# Minibinder mutations against a Pseudomonadota amino acid decarboxylase

The target was an amino acid decarboxylase from Pseudomonadota.

Target sequence: MALKQYGIEKFGRLIDQNIAQGHYFSGLIEAEPTLELTAPTSINIVCFRYRGDGLTAERQKALDTEIMLRLQEDGIAALSDTTVHGQHCLRVAINNHRTRRDDLDLLVRETVRLGQEISRPGVAG

Starting minibinder: SGKFKEFFKKMSLEEVKEFNKNALKEYEEALKEAISKPLKDYLKWLIKYYKKNIKKHGDDVEYLRELADIMLELFPEIMAVVEFEKALAQ

All structures and changes in binding described here were predicted by computation, and none was measured.

## Candidate 1: I70T

Binder I70, in helix 4, packed against P40 in a target loop. Mutating it to threonine was predicted to make binding much worse, so the starting design remained the parent sequence. No reliable pose emerged. Threonine is smaller and more polar, and probably made a poor partner for the nonpolar proline ring.

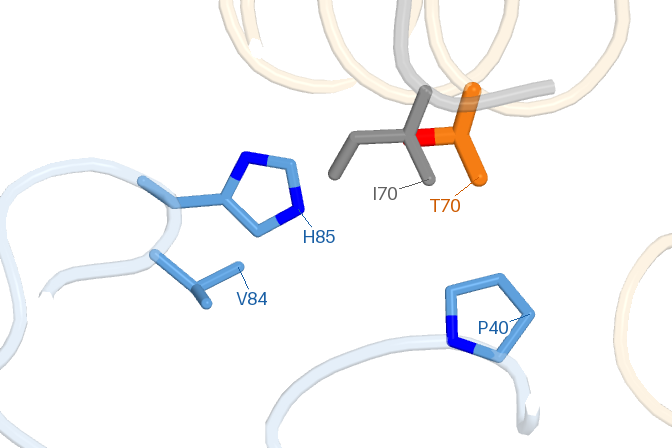
I70T beside target P40, V84 and H85, with the old side chain gray, the new one orange and target residues blue. In every panel, a dashed line is a polar contact in that particular model; the discussion ignores those that don't recur across predictions.

## Candidate 2: E66R and F84L

In binder helix 4, E66 packed against target H85 and hydrogen-bonded to it, including its backbone, while F84 covered target I8, F11, G12 and I15. The candidate underperformed badly in silico and was dropped. Its placement on the target was uncertain. Reversing a charge and shrinking a hydrophobic side chain could each have been responsible.

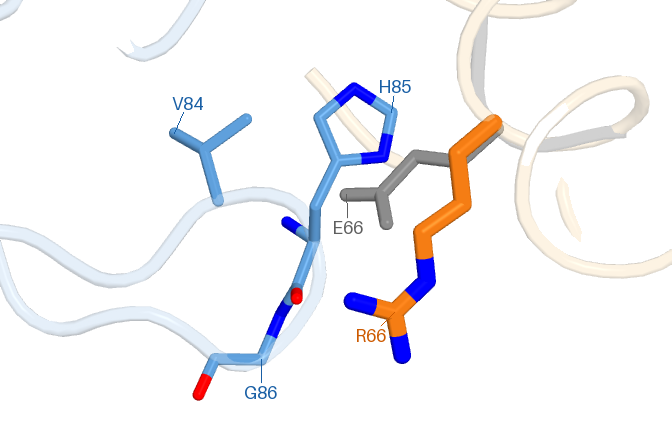
E66R with target V84, H85 and G86.

## Candidate 3: D41G and L46V

Both residues lay in binder helix 3, where D41 grazed target H23 and L46 brushed target P40 and T41. The mutations were expected to hurt binding and were not kept. The model gave no dependable pose. With so little direct contact at stake, the cost may have come from the helix itself, since glycine and valine both favor helices less than the residues they replaced.

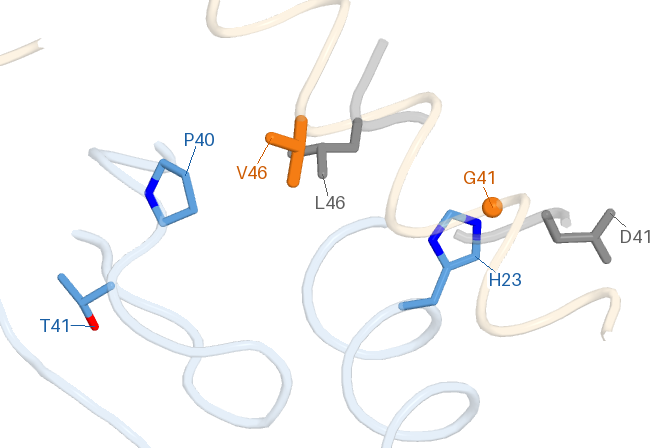
D41G and L46V near target H23, P40 and T41.

## Candidate 4: W45H and V81M

Binder W45, in helix 3, spanned target H23, S26, E30, L37 and T41 and hydrogen-bonded to E30. V81, in helix 4, rested on target I15. This pair was expected to reduce affinity sharply and was discarded. No convincing complex formed. Histidine probably could not cover tryptophan's broad footprint, although the longer methionine may also have interfered.

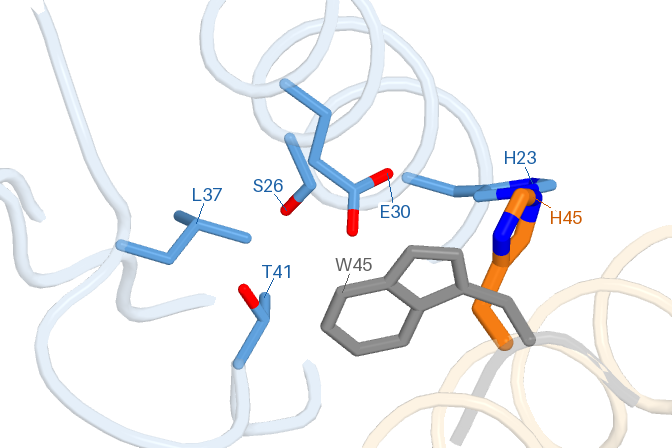
W45H facing target H23, S26, E30, L37 and T41.

## Candidate 5: N53M and E77K

Binder N53, in helix 3, had no lasting target contact, and E77, in helix 4, only skimmed target I43. The candidate was predicted to bind far better and became the parent sequence.

M53 made no steady contact either, and K77 lightly touched target S42 and I43. Elsewhere, binder K52 gained a salt bridge to target E30, while binder Y42 stopped packing on target S42. The salt bridge or the more positive charge may have helped, but neither mutation was tested alone.

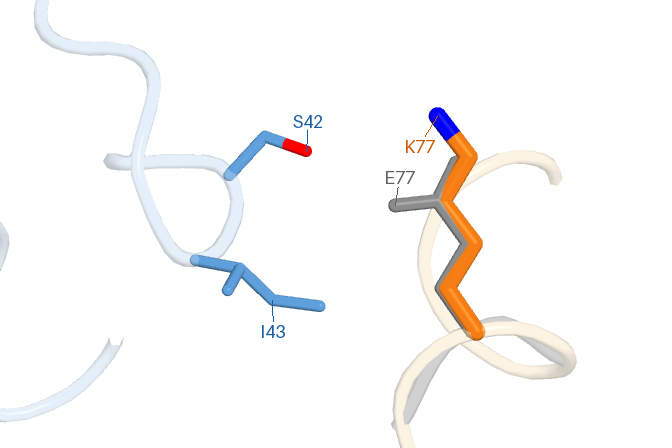
E77K next to target S42 and I43.

## Candidate 6: N20Q and Y42W

Binder N20, in helix 2, did not engage the target. Y42, in helix 3, packed on target I19 and I43 and hydrogen-bonded to the backbone of target T41 and I43. Predicted binding was much worse, leaving the parent sequence unchanged. The binder found no secure pose. Y42W was the likelier cause, as tryptophan is bulkier and lacks tyrosine's hydroxyl.

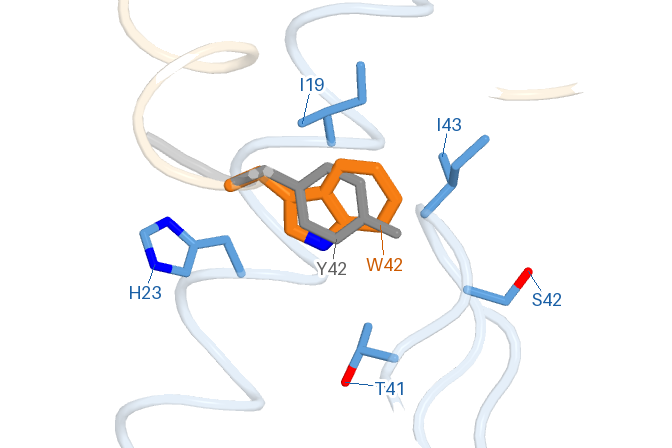
Y42W among target I19, H23, T41, S42 and I43.

## Candidate 7: L74I

Binder L74, in helix 4, packed on target S42. Isoleucine here was expected to enhance affinity, and the mutation entered the parent sequence.

I74 kept the same contact, but other binder residues gained ground: L46 packed on target P40, and K77 hydrogen-bonded to target S42 and packed on I43. Isoleucine branches closer to the backbone than leucine, a change of shape that may have let the target loop sit more snugly.

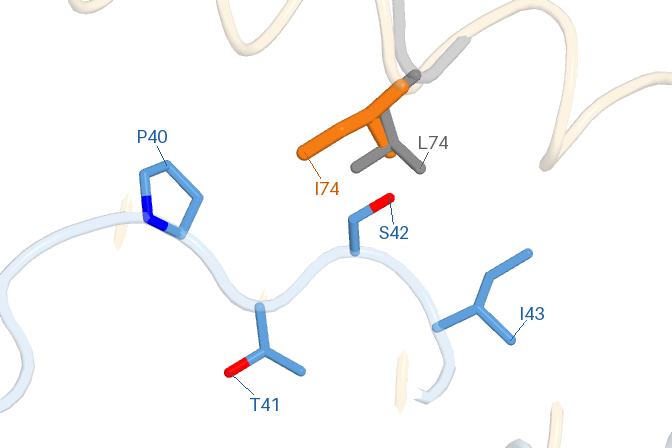
L74I against target P40, T41, S42 and I43.

## Candidate 8: E66Q

Binder E66 still packed on target H85 and hydrogen-bonded to its backbone. Glutamine was expected to hurt binding severely and was rejected. No trustworthy pose remained. Because glutamine is nearly the same size as glutamate, this single mutation suggested that the charged carboxylate, a strong hydrogen-bond acceptor, was what mattered.

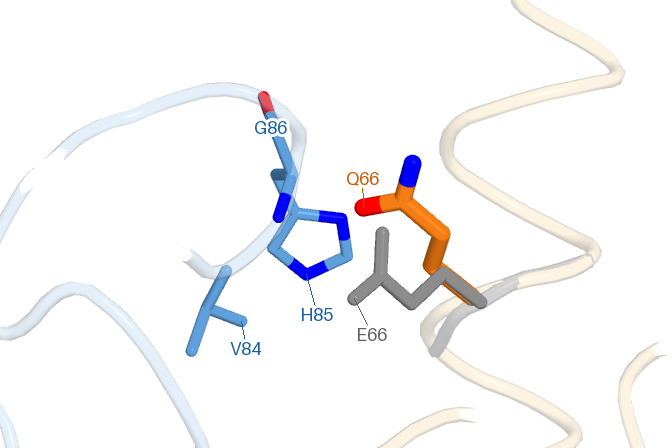
E66Q near target V84, H85 and G86.

## Candidate 9: K52R and Y63L

Binder K52, in helix 3, formed the salt bridge with target E30, and Y63, in helix 4, leaned on target H85. The candidate fell far short of the parent sequence in silico and was set aside. Its binding mode was unresolved. Arginine preserved the positive charge, so losing the tyrosine beside the histidine seemed the more probable cause, though this was not isolated.

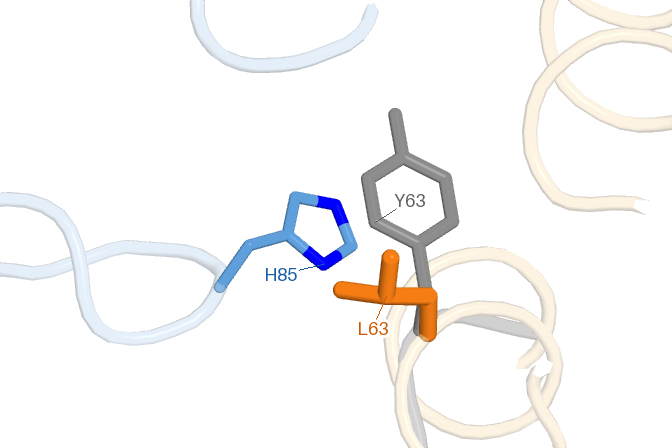
Y63L beside target H85.

## Candidate 10: N22K and F75N

Neither binder N22, in helix 2, nor F75, in helix 4, held a steady contact with the target. The candidate outperformed the parent sequence in silico and replaced it.

The new side chains also stayed out of the interface. Binder P38 added packing on target I19, and L46 lost its packing on target P40. These small shifts did not clearly explain the gain.

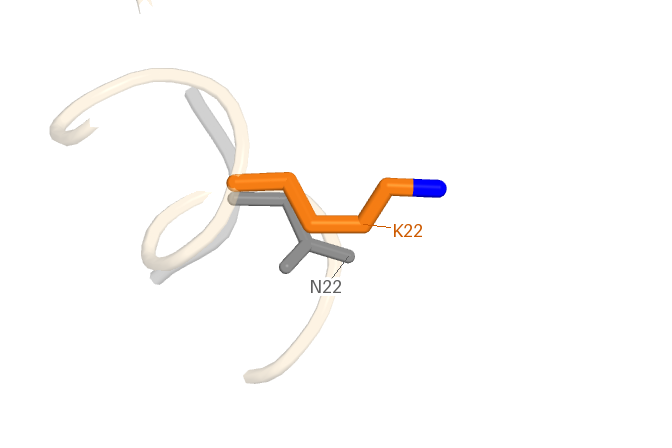
N22K, with no target residue close enough to be drawn.

## Candidate 11: P38K and I74L

Binder P38, early in helix 3, packed on target D16 and I19, and I74 met target S42. The mutations were predicted to weaken binding greatly and were not carried forward. The complex could not be placed reliably. I74L undid an earlier gain, and a flexible lysine may have lacked the compact fit of proline.

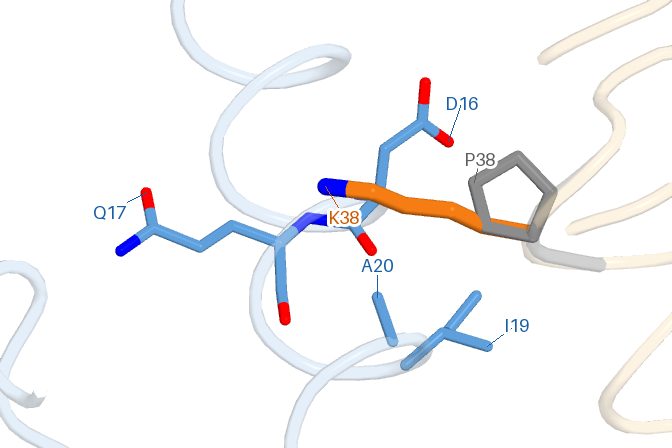
P38K with target D16, Q17, I19 and A20.

## Candidate 12: S36K and P38I

Binder S36, in the loop before helix 3, now only brushed target D16, while P38 lay against D16 and I19. A large drop in affinity was expected, and the parent sequence stood. Again there was no settled pose. Both replacements of P38 had fared poorly, hinting that its rigid ring shaped the start of the helix, but each came with a second mutation.

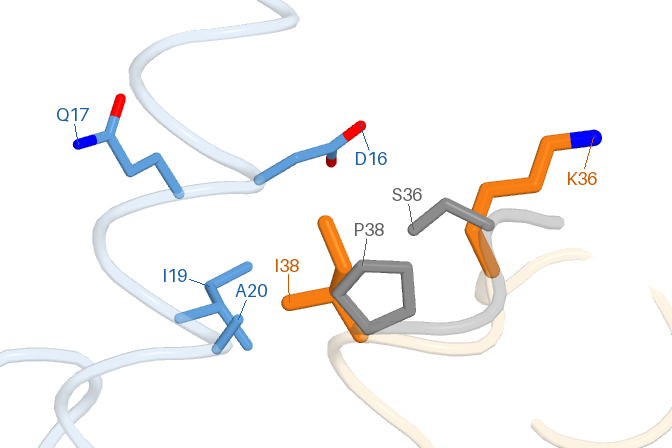
S36K and P38I near target D16, Q17, I19 and A20.

## Candidate 13: I74L and K77E

These mutations restored two starting residues in the binder. I74 had packed on target S42, and K77 had hydrogen-bonded to S42 and packed on I43. The double reversion was predicted to bind much worse and was abandoned.

L74 touched target P40 and S42, and E77 kept the I43 packing but lacked the hydrogen bond. Binder Y42 lost its bond to the target I43 backbone while gaining packing on T41 and S42, and W45 reached target P40. The extra packing apparently could not replace the hydrogen bonds. Since M53 was still present, the result suggested that positions 74 and 77 carried much of the earlier improvement.

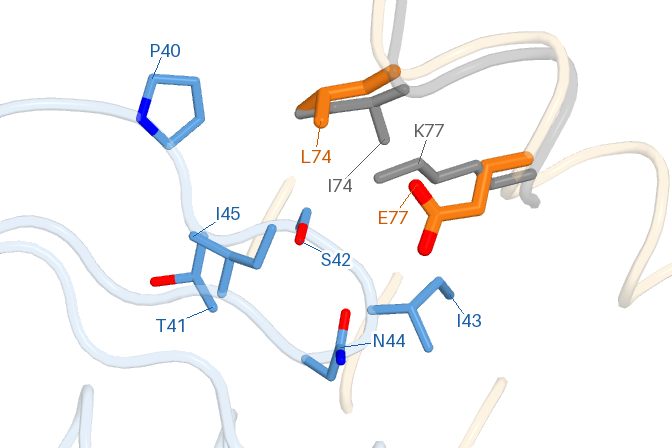
I74L and K77E along target P40 through I45.

## Candidate 14: Y49R and I78V

Binder Y49, in helix 3, covered target L37, A39 and P40, and I78, in helix 4, packed on target I43. This candidate underperformed by a wide margin in silico and was not retained. It had no well-defined pose. Placing a charge on a nonpolar patch and trimming the side chain against I43 were both plausible causes.

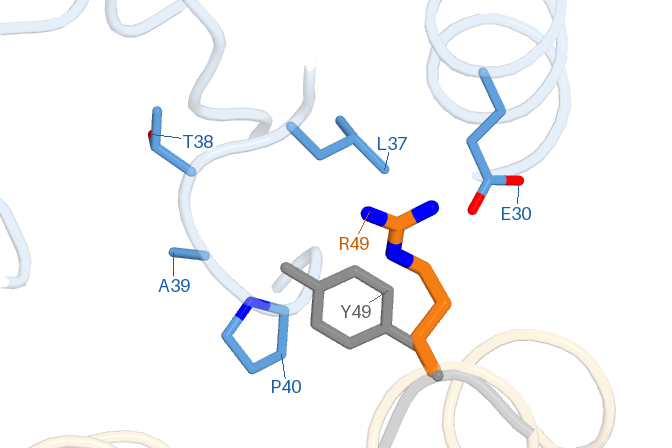
Y49R facing target E30, L37, T38, A39 and P40.

## Candidate 15: L67A and I74L

In binder helix 4, L67 packed on target P40 and I74 on target S42. The pair was expected to hurt binding substantially, so the parent sequence was kept. No firm pose was found. Alanine probably left a gap beside the proline, adding to the cost of giving up I74.

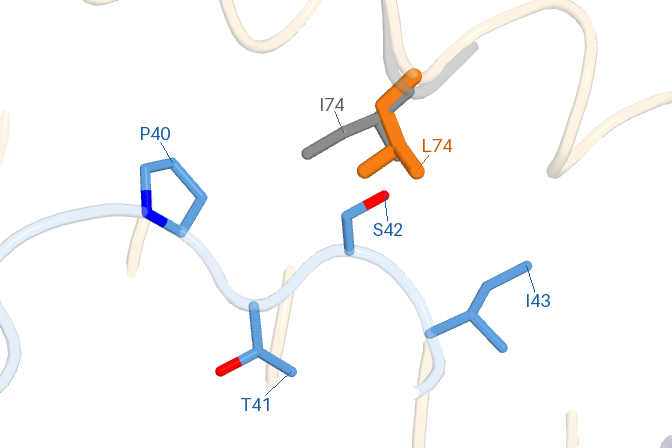
I74L beside target P40, T41, S42 and I43.

## Candidate 16: Y42W and Y49F

Binder Y42 packed on target I19 and I43 and bonded to the T41 and I43 backbone, while Y49 lay over target L37, A39 and P40. Predicted affinity fell steeply, and neither mutation was adopted. The pose was unreliable. This second poor result with Y42W strengthened the suspicion that its hydroxyl was needed, but left the effect of Y49F unknown.

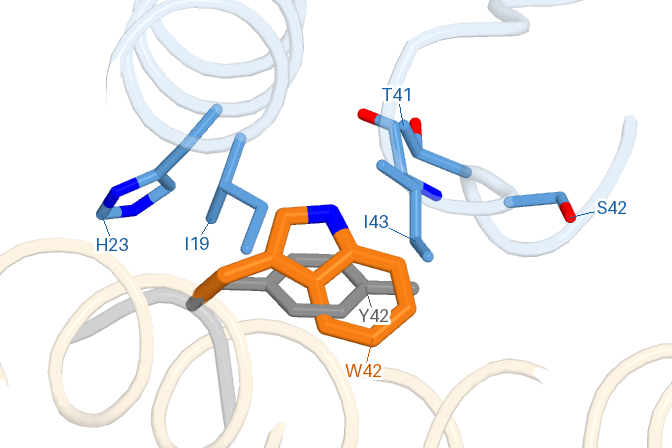
Y42W with target I19, H23, T41, S42 and I43.

## Candidate 17: E66S and M71W

Binder E66 held target H85 through packing and a backbone hydrogen bond, and M71, also in helix 4, packed on target P40. The candidate was predicted to bind worse and was passed over.

S66 still touched H85 but made no hydrogen bond, and W71 had no steady target contact. Binder Y50 and I74 picked up target P40, Y42 gained target T41, and I78 lost target I43. This repacking may have partly offset the loss of the carboxylate and methionine.

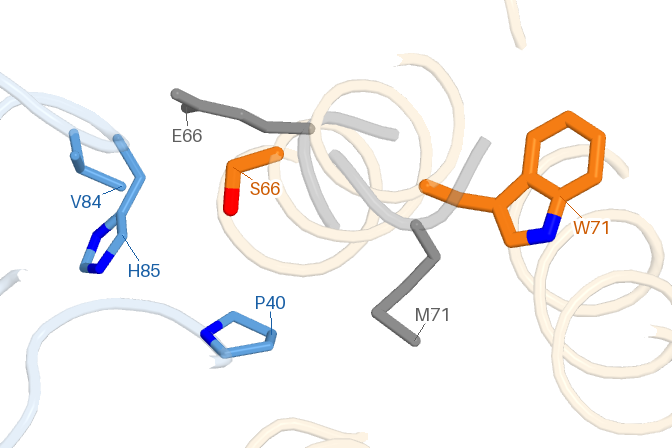
E66S and M71W near target P40, V84 and H85.

## Candidate 18: D41E

Binder D41 made only glancing contact with target H23. Glutamate was expected to leave affinity about the same, and the parent sequence kept aspartate. E41 touched H23 just as lightly, suggesting that this edge position accepted either acidic side chain.

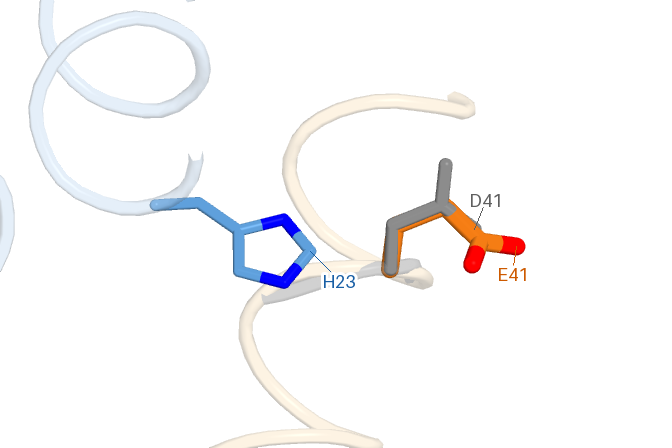
D41E next to target H23.

## Candidate 19: Y63F and K77R

Binder Y63 packed on target H85, while K77 hydrogen-bonded to target S42 and packed on I43. The candidate was predicted to bind far worse and did not displace the parent sequence.

R77 kept those contacts and added hydrogen bonds to target N44 and the S42 backbone. Binder D69 bonded to target H85, S1 reached target V84, and Y42 gained target T41. However, F63 lost H85, E66 lost its bond to the H85 backbone, and Y49 came off target L37 and A39. The new contacts seem to have come at the expense of more valuable ones, though either mutation could have driven the shift.

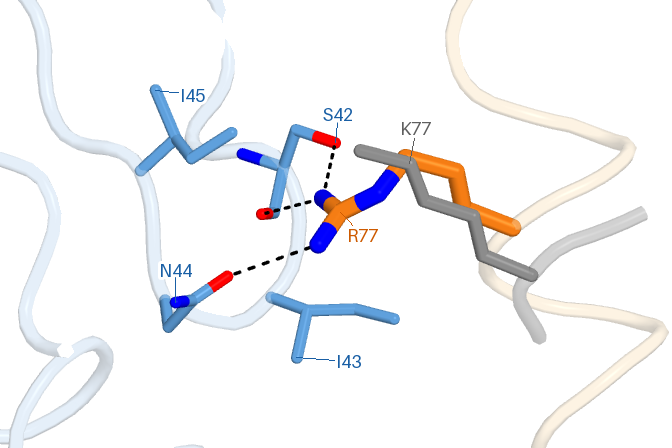
K77R alongside target S42, I43, N44 and I45.

## The resulting design

The best design was candidate 10, carrying N22K, N53M, L74I, F75N and E77K. It was predicted to bind far better than the starting design, with a confidently modelled interface.

Final sequence: SGKFKEFFKKMSLEEVKEFNKKALKEYEEALKEAISKPLKDYLKWLIKYYKKMIKKHGDDVEYLRELADIMLEINPKIMAVVEFEKALAQ

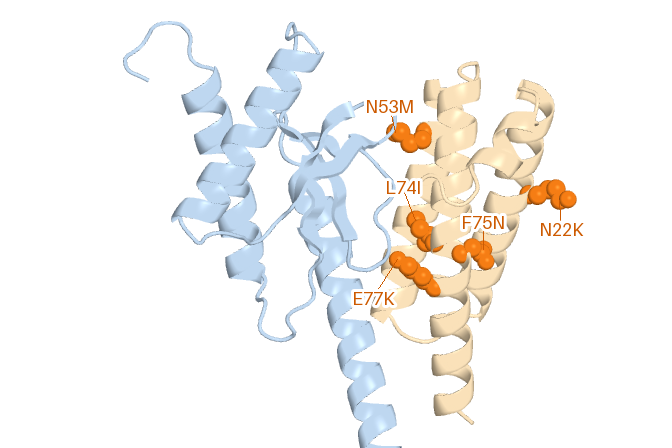
The whole final complex, with the target pale blue, the binder pale orange and side chains that differ from the start as orange spheres.

## What the target wanted from a binder

The predictions favored close packing around the target loop from A39 to I43. Binder L67, I70 and M71 surrounded target P40 with nonpolar side chains, Y49 covered it from helix 3, and I78 met target I43. Beside target S42, isoleucine was preferred to leucine at binder position 74, and lysine appeared better than glutamate at 77.

Hydrogen bonds to the target backbone also seemed important. The predictions favored binder Y42 against target T41 and I43, and a glutamate at binder position 66 against target H85, with Y63 alongside. The target's helices were covered by the broad ring of binder W45, the compact P38, and hydrophobic L39, V81, F84 and L88.

The clearest changes to avoid, each tested alone, were threonine at binder position 70 and glutamine at 66. Paired mutations also argued, less directly, against shrinking the packing residues or replacing P38, Y42, Y49 or Y63. Additional contacts did not ensure better predicted binding when existing backbone hydrogen bonds were lost.